The target was a bacterial mRNA interferase toxin of the RelE/StbE family, from a type II toxin-antitoxin system: MYTLSWSNGFRRGFKKATRKDPVLQEKIFSALEKLSREPFDPSLKAHKLHGKLIGLWACQVEYDCRIVFTFDKDPDSGKDLIVLVDIGKHDEVY

The starting binder was a nanobody of 125 residues: EVQLVESGGGLVQAGGSLRLFCAASGFTGEILLMAWLRQAPGKRREWVAYINMFEDEYYADSVRDRFTISRDNAKNTVSLQMNSLKPEDTAIYFCAARPLTGSGSLRDEDALKHWGQGTQVTVSS

Co-folded model of the target and the binder:
Amino acid sequence: MYTLSWSNGFRRGFKKATRKDPVLQEKIFSALEKLSREPFDPSLKAHKLHGKLIGLWACQVEYDCRIVFTFDKDPDSGKDLIVLVDIGKHDEVY
Amino acid sequence: EVQLVESGGGLVQAGGSLRLFCAASGFTGEILLMAWLRQAPGKRREWVAYINMFEDEYYADSVRDRFTISRDNAKNTVSLQMNSLKPEDTAIYFCAARPLTGSGSLRDEDALKHWGQGTQVTVSS
């Protein structure tokens, strides 16, 4: 099980994507639960990114909504982390 | 075991302010949102405000611009600053939490798995 952490960029992307869209908000939280528990669940379609985004991963929330994240370890607690980097439409996060 | 304990309630004159606190302990996972609800005598319990894990804040129309919810992840606390209080704000105020692992809609009370005992707020005219 992974502990979630997030950037200010992710917070802004989340707010933009879910403004006036409570259905998408629920889908994002469902994906985050699954990501924290089982990041390679087939429904997430998690995959490595390449080029300028090397070292990052993406997973799918819905048709045109992606979460960009990476794996890390908390040096103080030793916990495995998923760091949420960005969220939004495919054109906006790649 | 997750426990939520409210404090800060009391008697205040109309136009006054109070700050409610909710201390949370026993987290084993992420908390999707923390909320304040209230129940006046003879009325249904109603949502007052909630704040999700990304610190987005949501308010009932009746308290918008008067109340401010905030969350301190380092202290595992949530608070409700209540300004310009009115007699109709008189109620028992409950702190509640929805875990990330739960299911349901964001404003579904059944998804709030953890509840405090409540703290009384009384606003005199």

The site combined helical target residues, including F10, F14, F29 and L32, with strand residues L4, W6 and L84. Binder F54, in CDR2, lay against this hydrophobic patch, while CDR1 reached target L4 and CDR3 met the polar target residues Q25, E26 and E33. Numbering is sequential along each chain and follows no antibody scheme. All structures and outcomes here were computed, not measured.

## Candidate 1

The first substitution was S to P at position 105. Predicted outcome: gain of affinity. Both side chains only grazed target E26 from CDR3, although binder D56 gained contact with target K15. Proline restricts the backbone and may have steadied the loop. This candidate became the parent sequence, the basis for further substitutions.

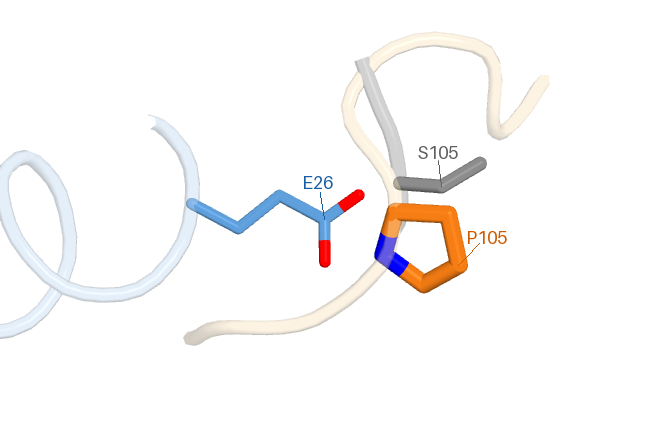
S to P at position 105 near target E26, with the old side chain gray, the new one orange and the target residue blue. Each close-up shows one of several predicted models, with close polar atoms joined by dashes; the text goes by what most predictions agree on, which may be fewer bonds.

## Candidate 2

The binder bearing D to V at position 56 was predicted to fall far short of the parent sequence. D56, in CDR2, had rested against target F14 and K15. The candidate could not be placed reliably on the target, so there were no new contacts to explain the loss, and it was set aside.

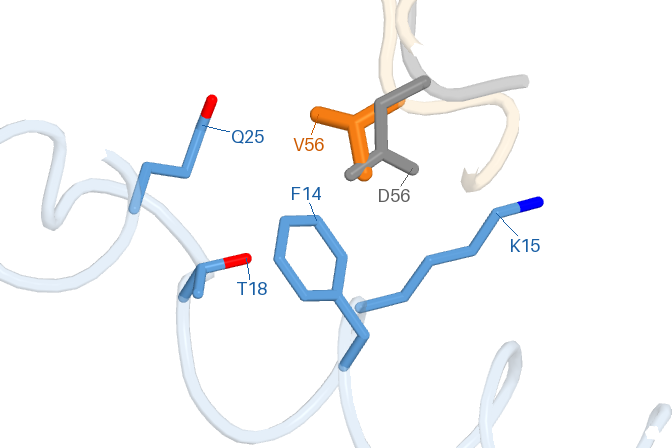
D to V at position 56, with target F14, K15, T18 and Q25.

## Candidate 3

Introducing E to I at position 30 and P to L at position 99 gave looser predicted binding. Isoleucine kept the CDR1 contact with target L4, and position 99, in CDR3, had no stable target contact before or after. The contacts did not reveal the cause, and neither substitution was kept.

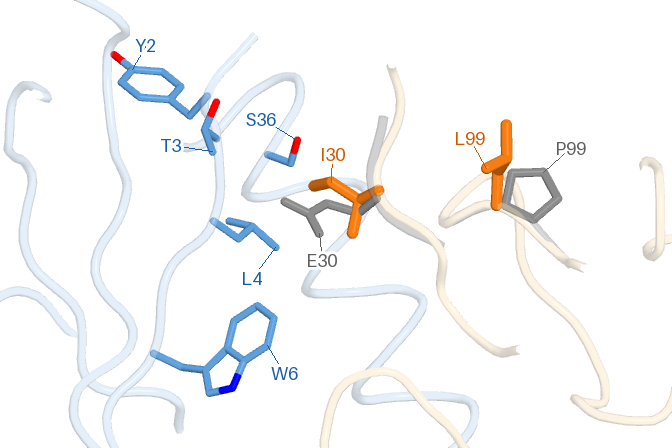
E to I at position 30 and P to L at position 99, with target L4, W6 and S36.

## Candidate 4

Next came E to Y at position 30. Predicted outcome: loss of affinity. Tyrosine preserved the packing against target L4 and added a hydrogen bond to its backbone, but binder F54 lost contact with target L84. A local gain may have been outweighed by poorer seating elsewhere. The parent sequence stood.

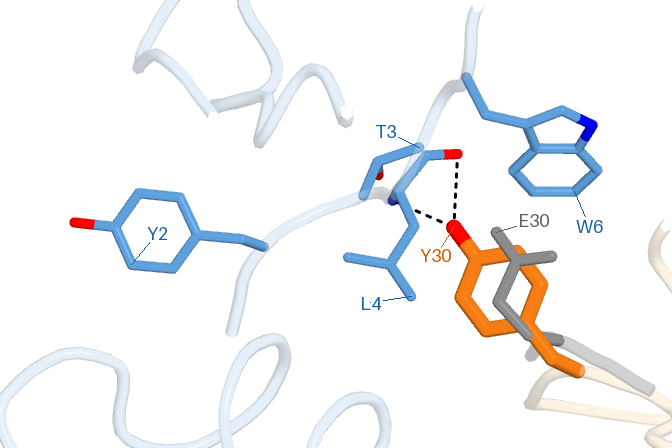
E to Y at position 30, with target Y2, T3, L4 and W6.

## Candidate 5

The binder bearing E to Q at position 30, L to P at position 32 and M to I at position 53 greatly underperformed the parent sequence in the prediction. The original residues had met target L4, F29, and both W6 and F29, respectively. No dependable complex emerged. Proline may have distorted CDR1, but no substitution could be singled out, and all were dropped.

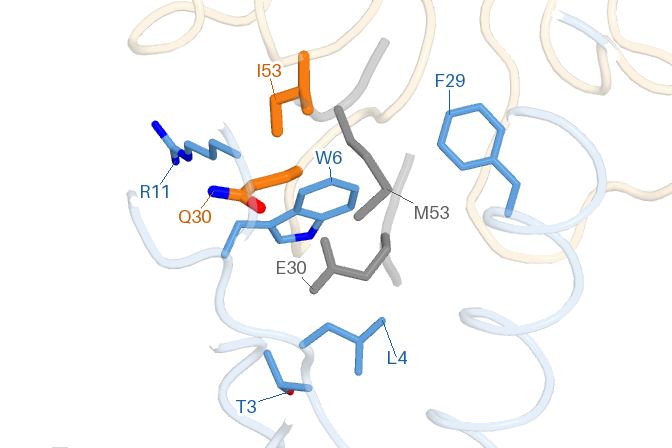
M to I at position 53 and E to Q at position 30, with target L4, W6 and F29.

## Candidate 6

Introducing E to I at position 30, N to D at position 52 and D to V at position 56 gave tighter predicted binding. Binder I30 still met target L4, and V56 still met target F14 and K15. D52 retained contact with target F29 but lacked the asparagine's hydrogen bond to target Q25.

These contacts did not explain the gain. Since V56 alone had fared very poorly, its effect apparently depended on the accompanying substitutions. All three entered the parent sequence.

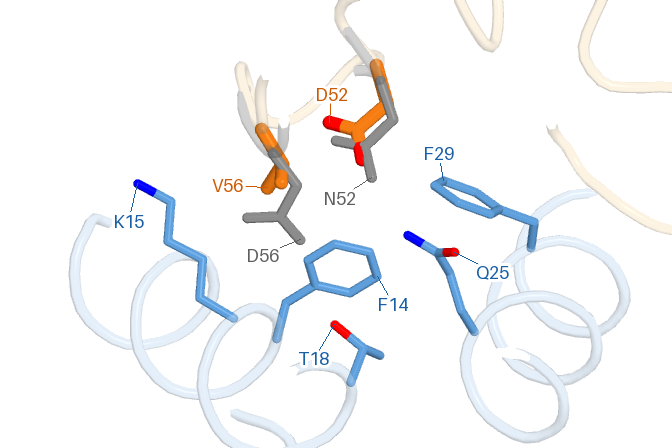
D to V at position 56 and N to D at position 52, with target F14, K15, Q25 and F29.

## Candidate 7

This candidate combined F to I at position 54 with V to Q at position 56. Predicted outcome: a large loss of affinity. F54 had nestled among target W6, F10, F14, F29, L32 and L84, with a backbone hydrogen bond to target R11, while V56 lay against target F14 and K15. The new binding geometry was uncertain. Isoleucine may have fitted the aromatic pocket poorly, though glutamine could also have contributed. Neither was retained.

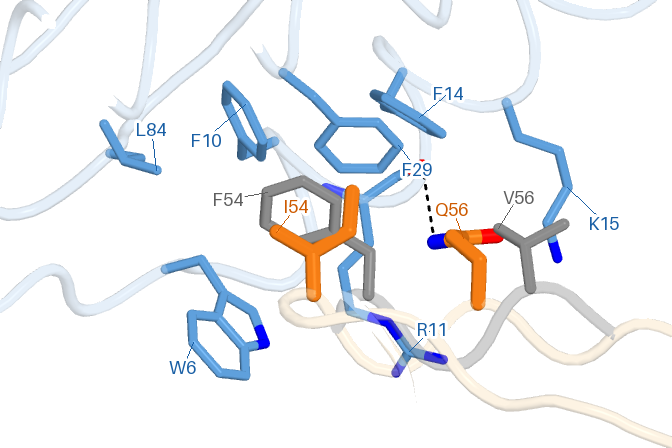
F to I at position 54 and V to Q at position 56, with target W6, F10, F14, K15 and F29.

## Candidate 8

The binder bearing Y to D at position 50 was predicted to outperform the parent sequence. Neither residue at this CDR2 position engaged the target consistently. However, binder D52 gained packing against target F14 and a hydrogen bond to target Q25, and binder L106 gained packing against target E26. The benefit was probably indirect, arising from how the loops settled. D50 was carried forward.

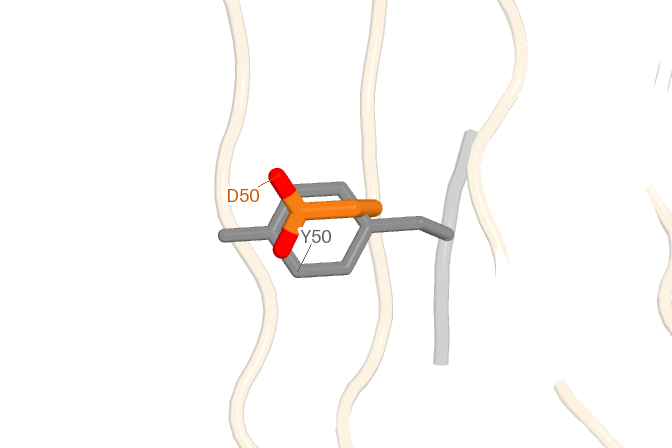
Y to D at position 50, with no target residue near enough to be drawn.

## Candidate 9

Introducing D to E at position 52 and F to M at position 54 gave far looser predicted binding. D52 had engaged target F14, Q25 and F29, and F54 had occupied the hydrophobic pocket. No reliable placement was found for the candidate. Either lengthening the acid or replacing a flat ring with a flexible chain might have spoiled the fit, and both were discarded.

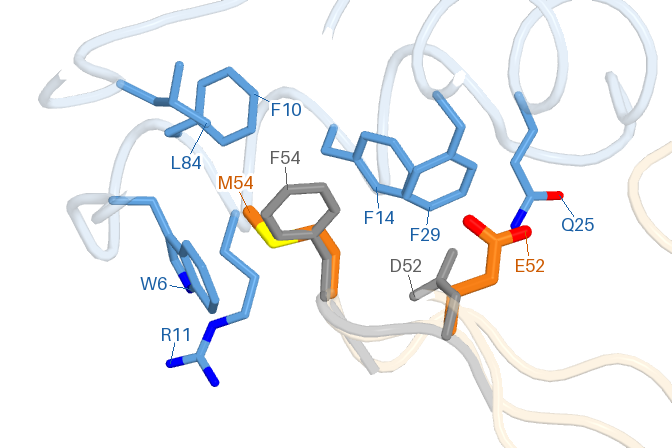
F to M at position 54 and D to E at position 52, overlaid on the parent's pose, with target W6, F14, Q25 and F29.

## Candidate 10

The substitutions were I to Q at position 30 and T to S at position 101. Predicted outcome: gain of affinity. Glutamine kept the packing against target L4 and added a hydrogen bond to its backbone, while serine, like threonine, only brushed target E33. Binder L100 exchanged contacts with target F29 and L32 for target L4, and binder L106 left target F29. The hydrogen bond may have helped, but Y30 had made one without a net benefit, and neither substitution was tested alone. Both joined the parent sequence.

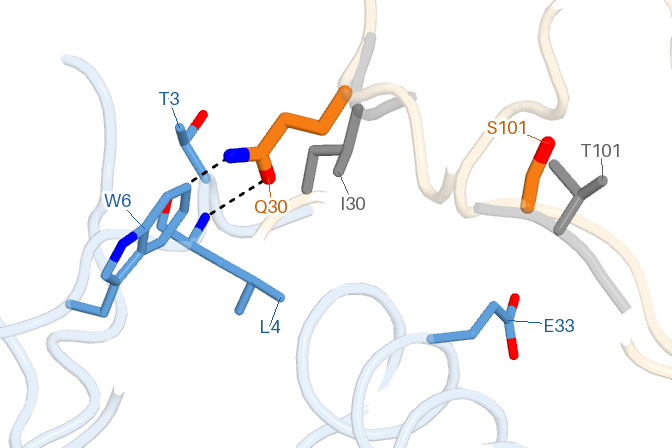
I to Q at position 30 and T to S at position 101, with target T3, L4, W6 and E33.

## Candidate 11

The binder bearing F to W at position 54 was computed to perform far below the parent sequence. Tryptophan kept most of the pocket contacts, but reached target R11 and lost target L84, while binder M53 lost target F29. The larger ring probably sat differently, suggesting that shape mattered as well as aromatic character. F54 stayed.

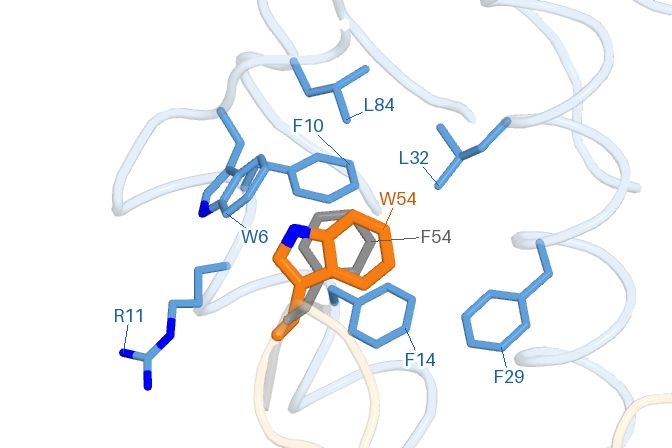
F to W at position 54, with target W6, F10, R11, F14, F29, L32 and L84.

## Candidate 12

Introducing D to F at position 52 gave much looser predicted binding. Phenylalanine touched target F14 and Q25, but lost the hydrogen bond to Q25 and the contact with target F29. Despite some new contacts elsewhere, binder M53, F54 and L106 lost packing against target F29, L84 and E26, respectively. A bulky ring seemed to unsettle its neighbours, and D52 was kept.

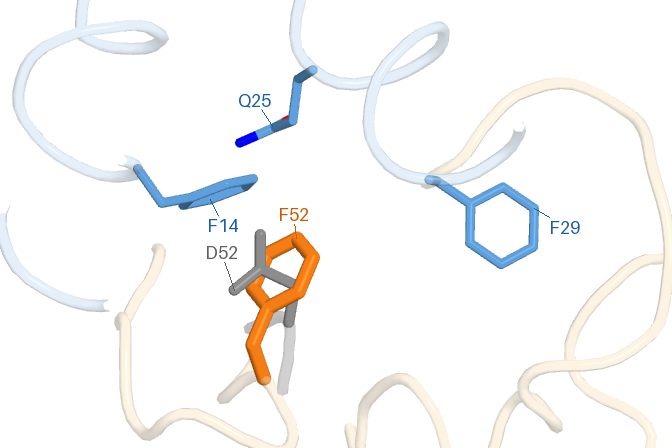
D to F at position 52, with target F14, Q25 and F29.

## Candidate 13

This candidate carried D to Q at position 52, M to I at position 53 and V to D at position 56. Predicted outcome: a large loss of affinity. Q52 held none of the aspartate's contacts, and I53 kept target W6 but lost F29, as did binder F54. D56 formed a salt bridge with target K15 but left target F14. The ion pair apparently could not offset the diminished CDR2 packing, and the parent sequence was unchanged.

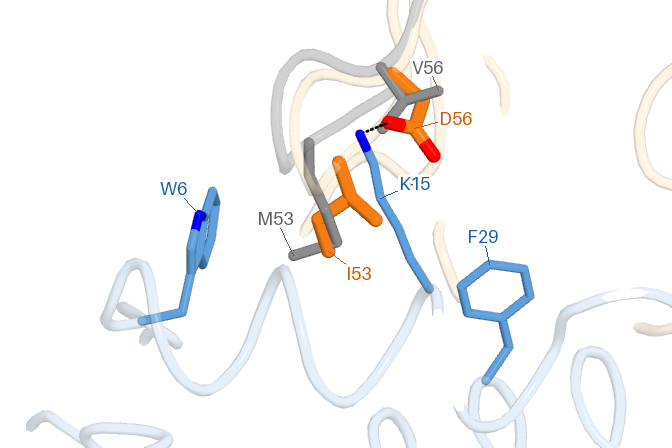
V to D at position 56 and M to I at position 53, with the old binder overlaid on the new pose beside target W6, K15 and F29.

## Candidate 14

The binder bearing L to K at position 100 was predicted to underperform the parent sequence by a wide margin. Leucine had lain against target L4 and E33, whereas the lysine variant yielded no trustworthy complex. Although lysine could in principle pair with E33, nonpolar packing may have mattered more here. L100 remained.

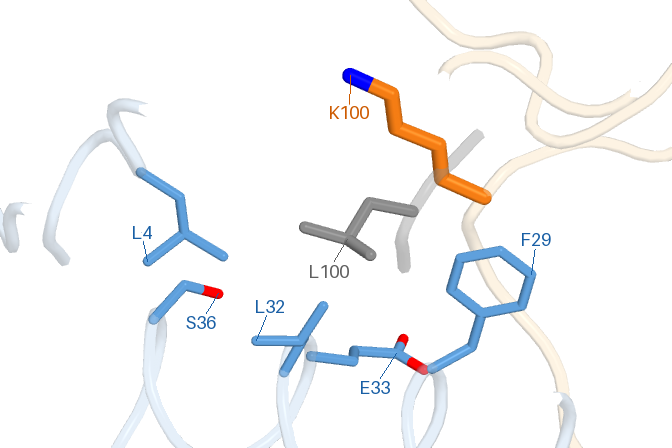
L to K at position 100, with target L4, F29, L32, E33 and S36.

## Candidate 15

Introducing Q to I at position 30 and P to Y at position 105 gave far looser predicted binding. I30 touched target L4 without the hydrogen bond, and Y105, like proline, only skimmed target E26. Binder R98 gained a salt bridge and G104 a backbone hydrogen bond to E26, but L106 stopped packing against it, and binder L100 shifted from target L4 to F29. Losing either the amide or proline's rigidity could have been costly. The pair was rejected.

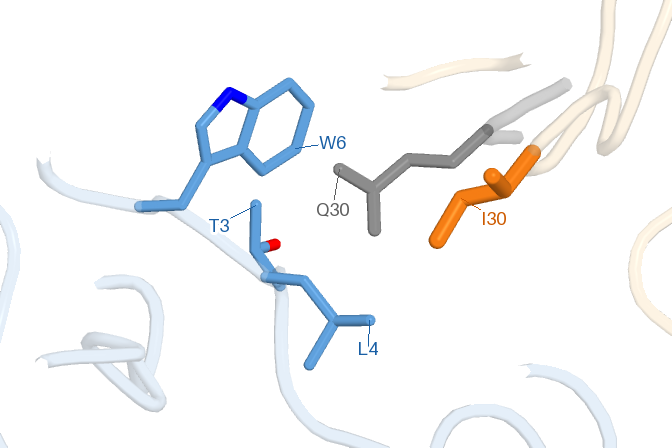
Q to I at position 30, with target T3, L4 and W6.

## Candidate 16

The substitution was L to I at position 106. Predicted outcome: essentially no change in affinity. Isoleucine preserved the packing against target Q25 and E26, though the backbone hydrogen bond to E26 disappeared and binder L100 lost target L4. A similarly sized aliphatic residue seemed adequate, but the parent sequence kept leucine.

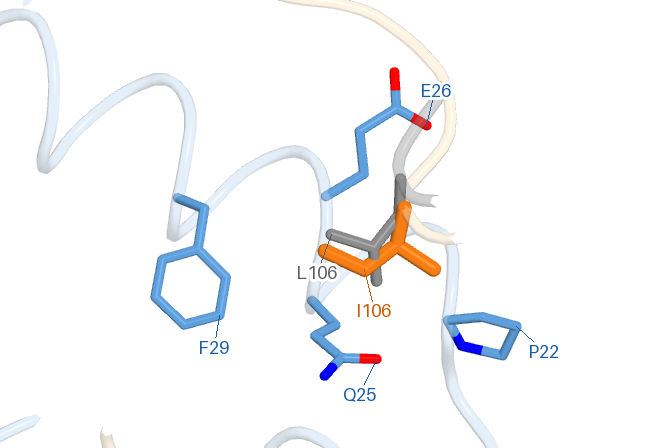
L to I at position 106, with target P22, Q25, E26 and F29.

## Candidate 17

The binder bearing Q to P at position 30, D to Y at position 50 and M to I at position 53 was predicted to trail far behind the parent sequence. P30 lost the hold on target L4, and I53 kept target W6 but not F29. Position 50 still made no lasting contact, while binder D52 lost target F14 and L100 lost target L4. These losses may have acted together, and none of the substitutions was adopted.

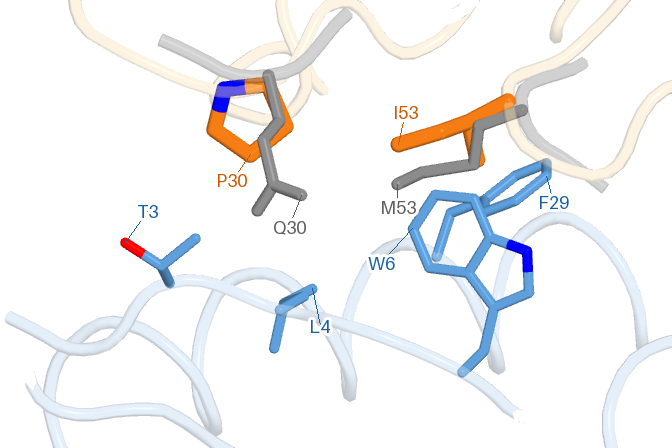
M to I at position 53 and Q to P at position 30, with target T3, L4, W6 and F29.

## What the predictions favored

Candidate 10 was the best design overall, with far better predicted binding than the starting nanobody: EVQLVESGGGLVQAGGSLRLFCAASGFTGQILLMAWLRQAPGKRREWVADIDMFEVEYYADSVRDRFTISRDNAKNTVSLQMNSLKPEDTAIYFCAARPLSGSGPLRDEDALKHWGQGTQVTVSS

It differed from the start in carrying Q30, D50, D52, V56, S101 and P105.

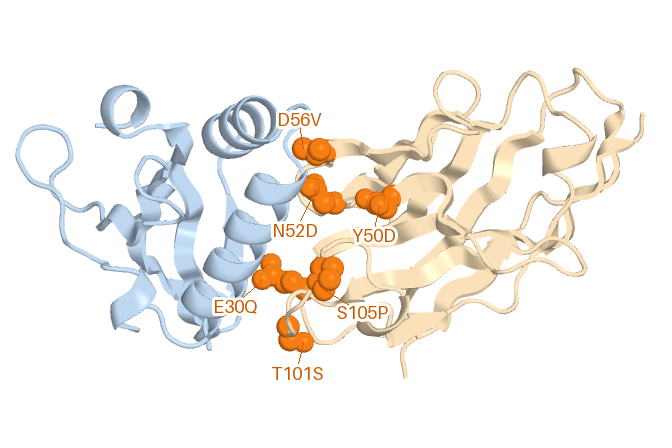
The final complex, with the target pale blue, the binder pale orange and side chains that differ from the start as orange spheres.

The predictions favored an interface centred on phenylalanine at binder position 54, seated among target W6, F10, F14, F29, L32 and L84. Nonpolar binder residues extended the packing: M53 against target W6 and F29, L32 against target F29, and L100 against target L4 and E33. Leucine or isoleucine served at position 106, whereas valine at position 56 was favored only in combination.

Around this core, the favored binder had a short polar aspartate at position 52 bonded to target Q25, and a glutamine at position 30 bonded to the backbone of target L4. Binder D50 and P105 each helped with little or no direct contact. The predictions argued against tryptophan at position 54, a bulky ring at 52 and lysine at 100. They also disfavored every combination that removed the ring at 54, lengthened the side chain at 52 or placed isoleucine at 53.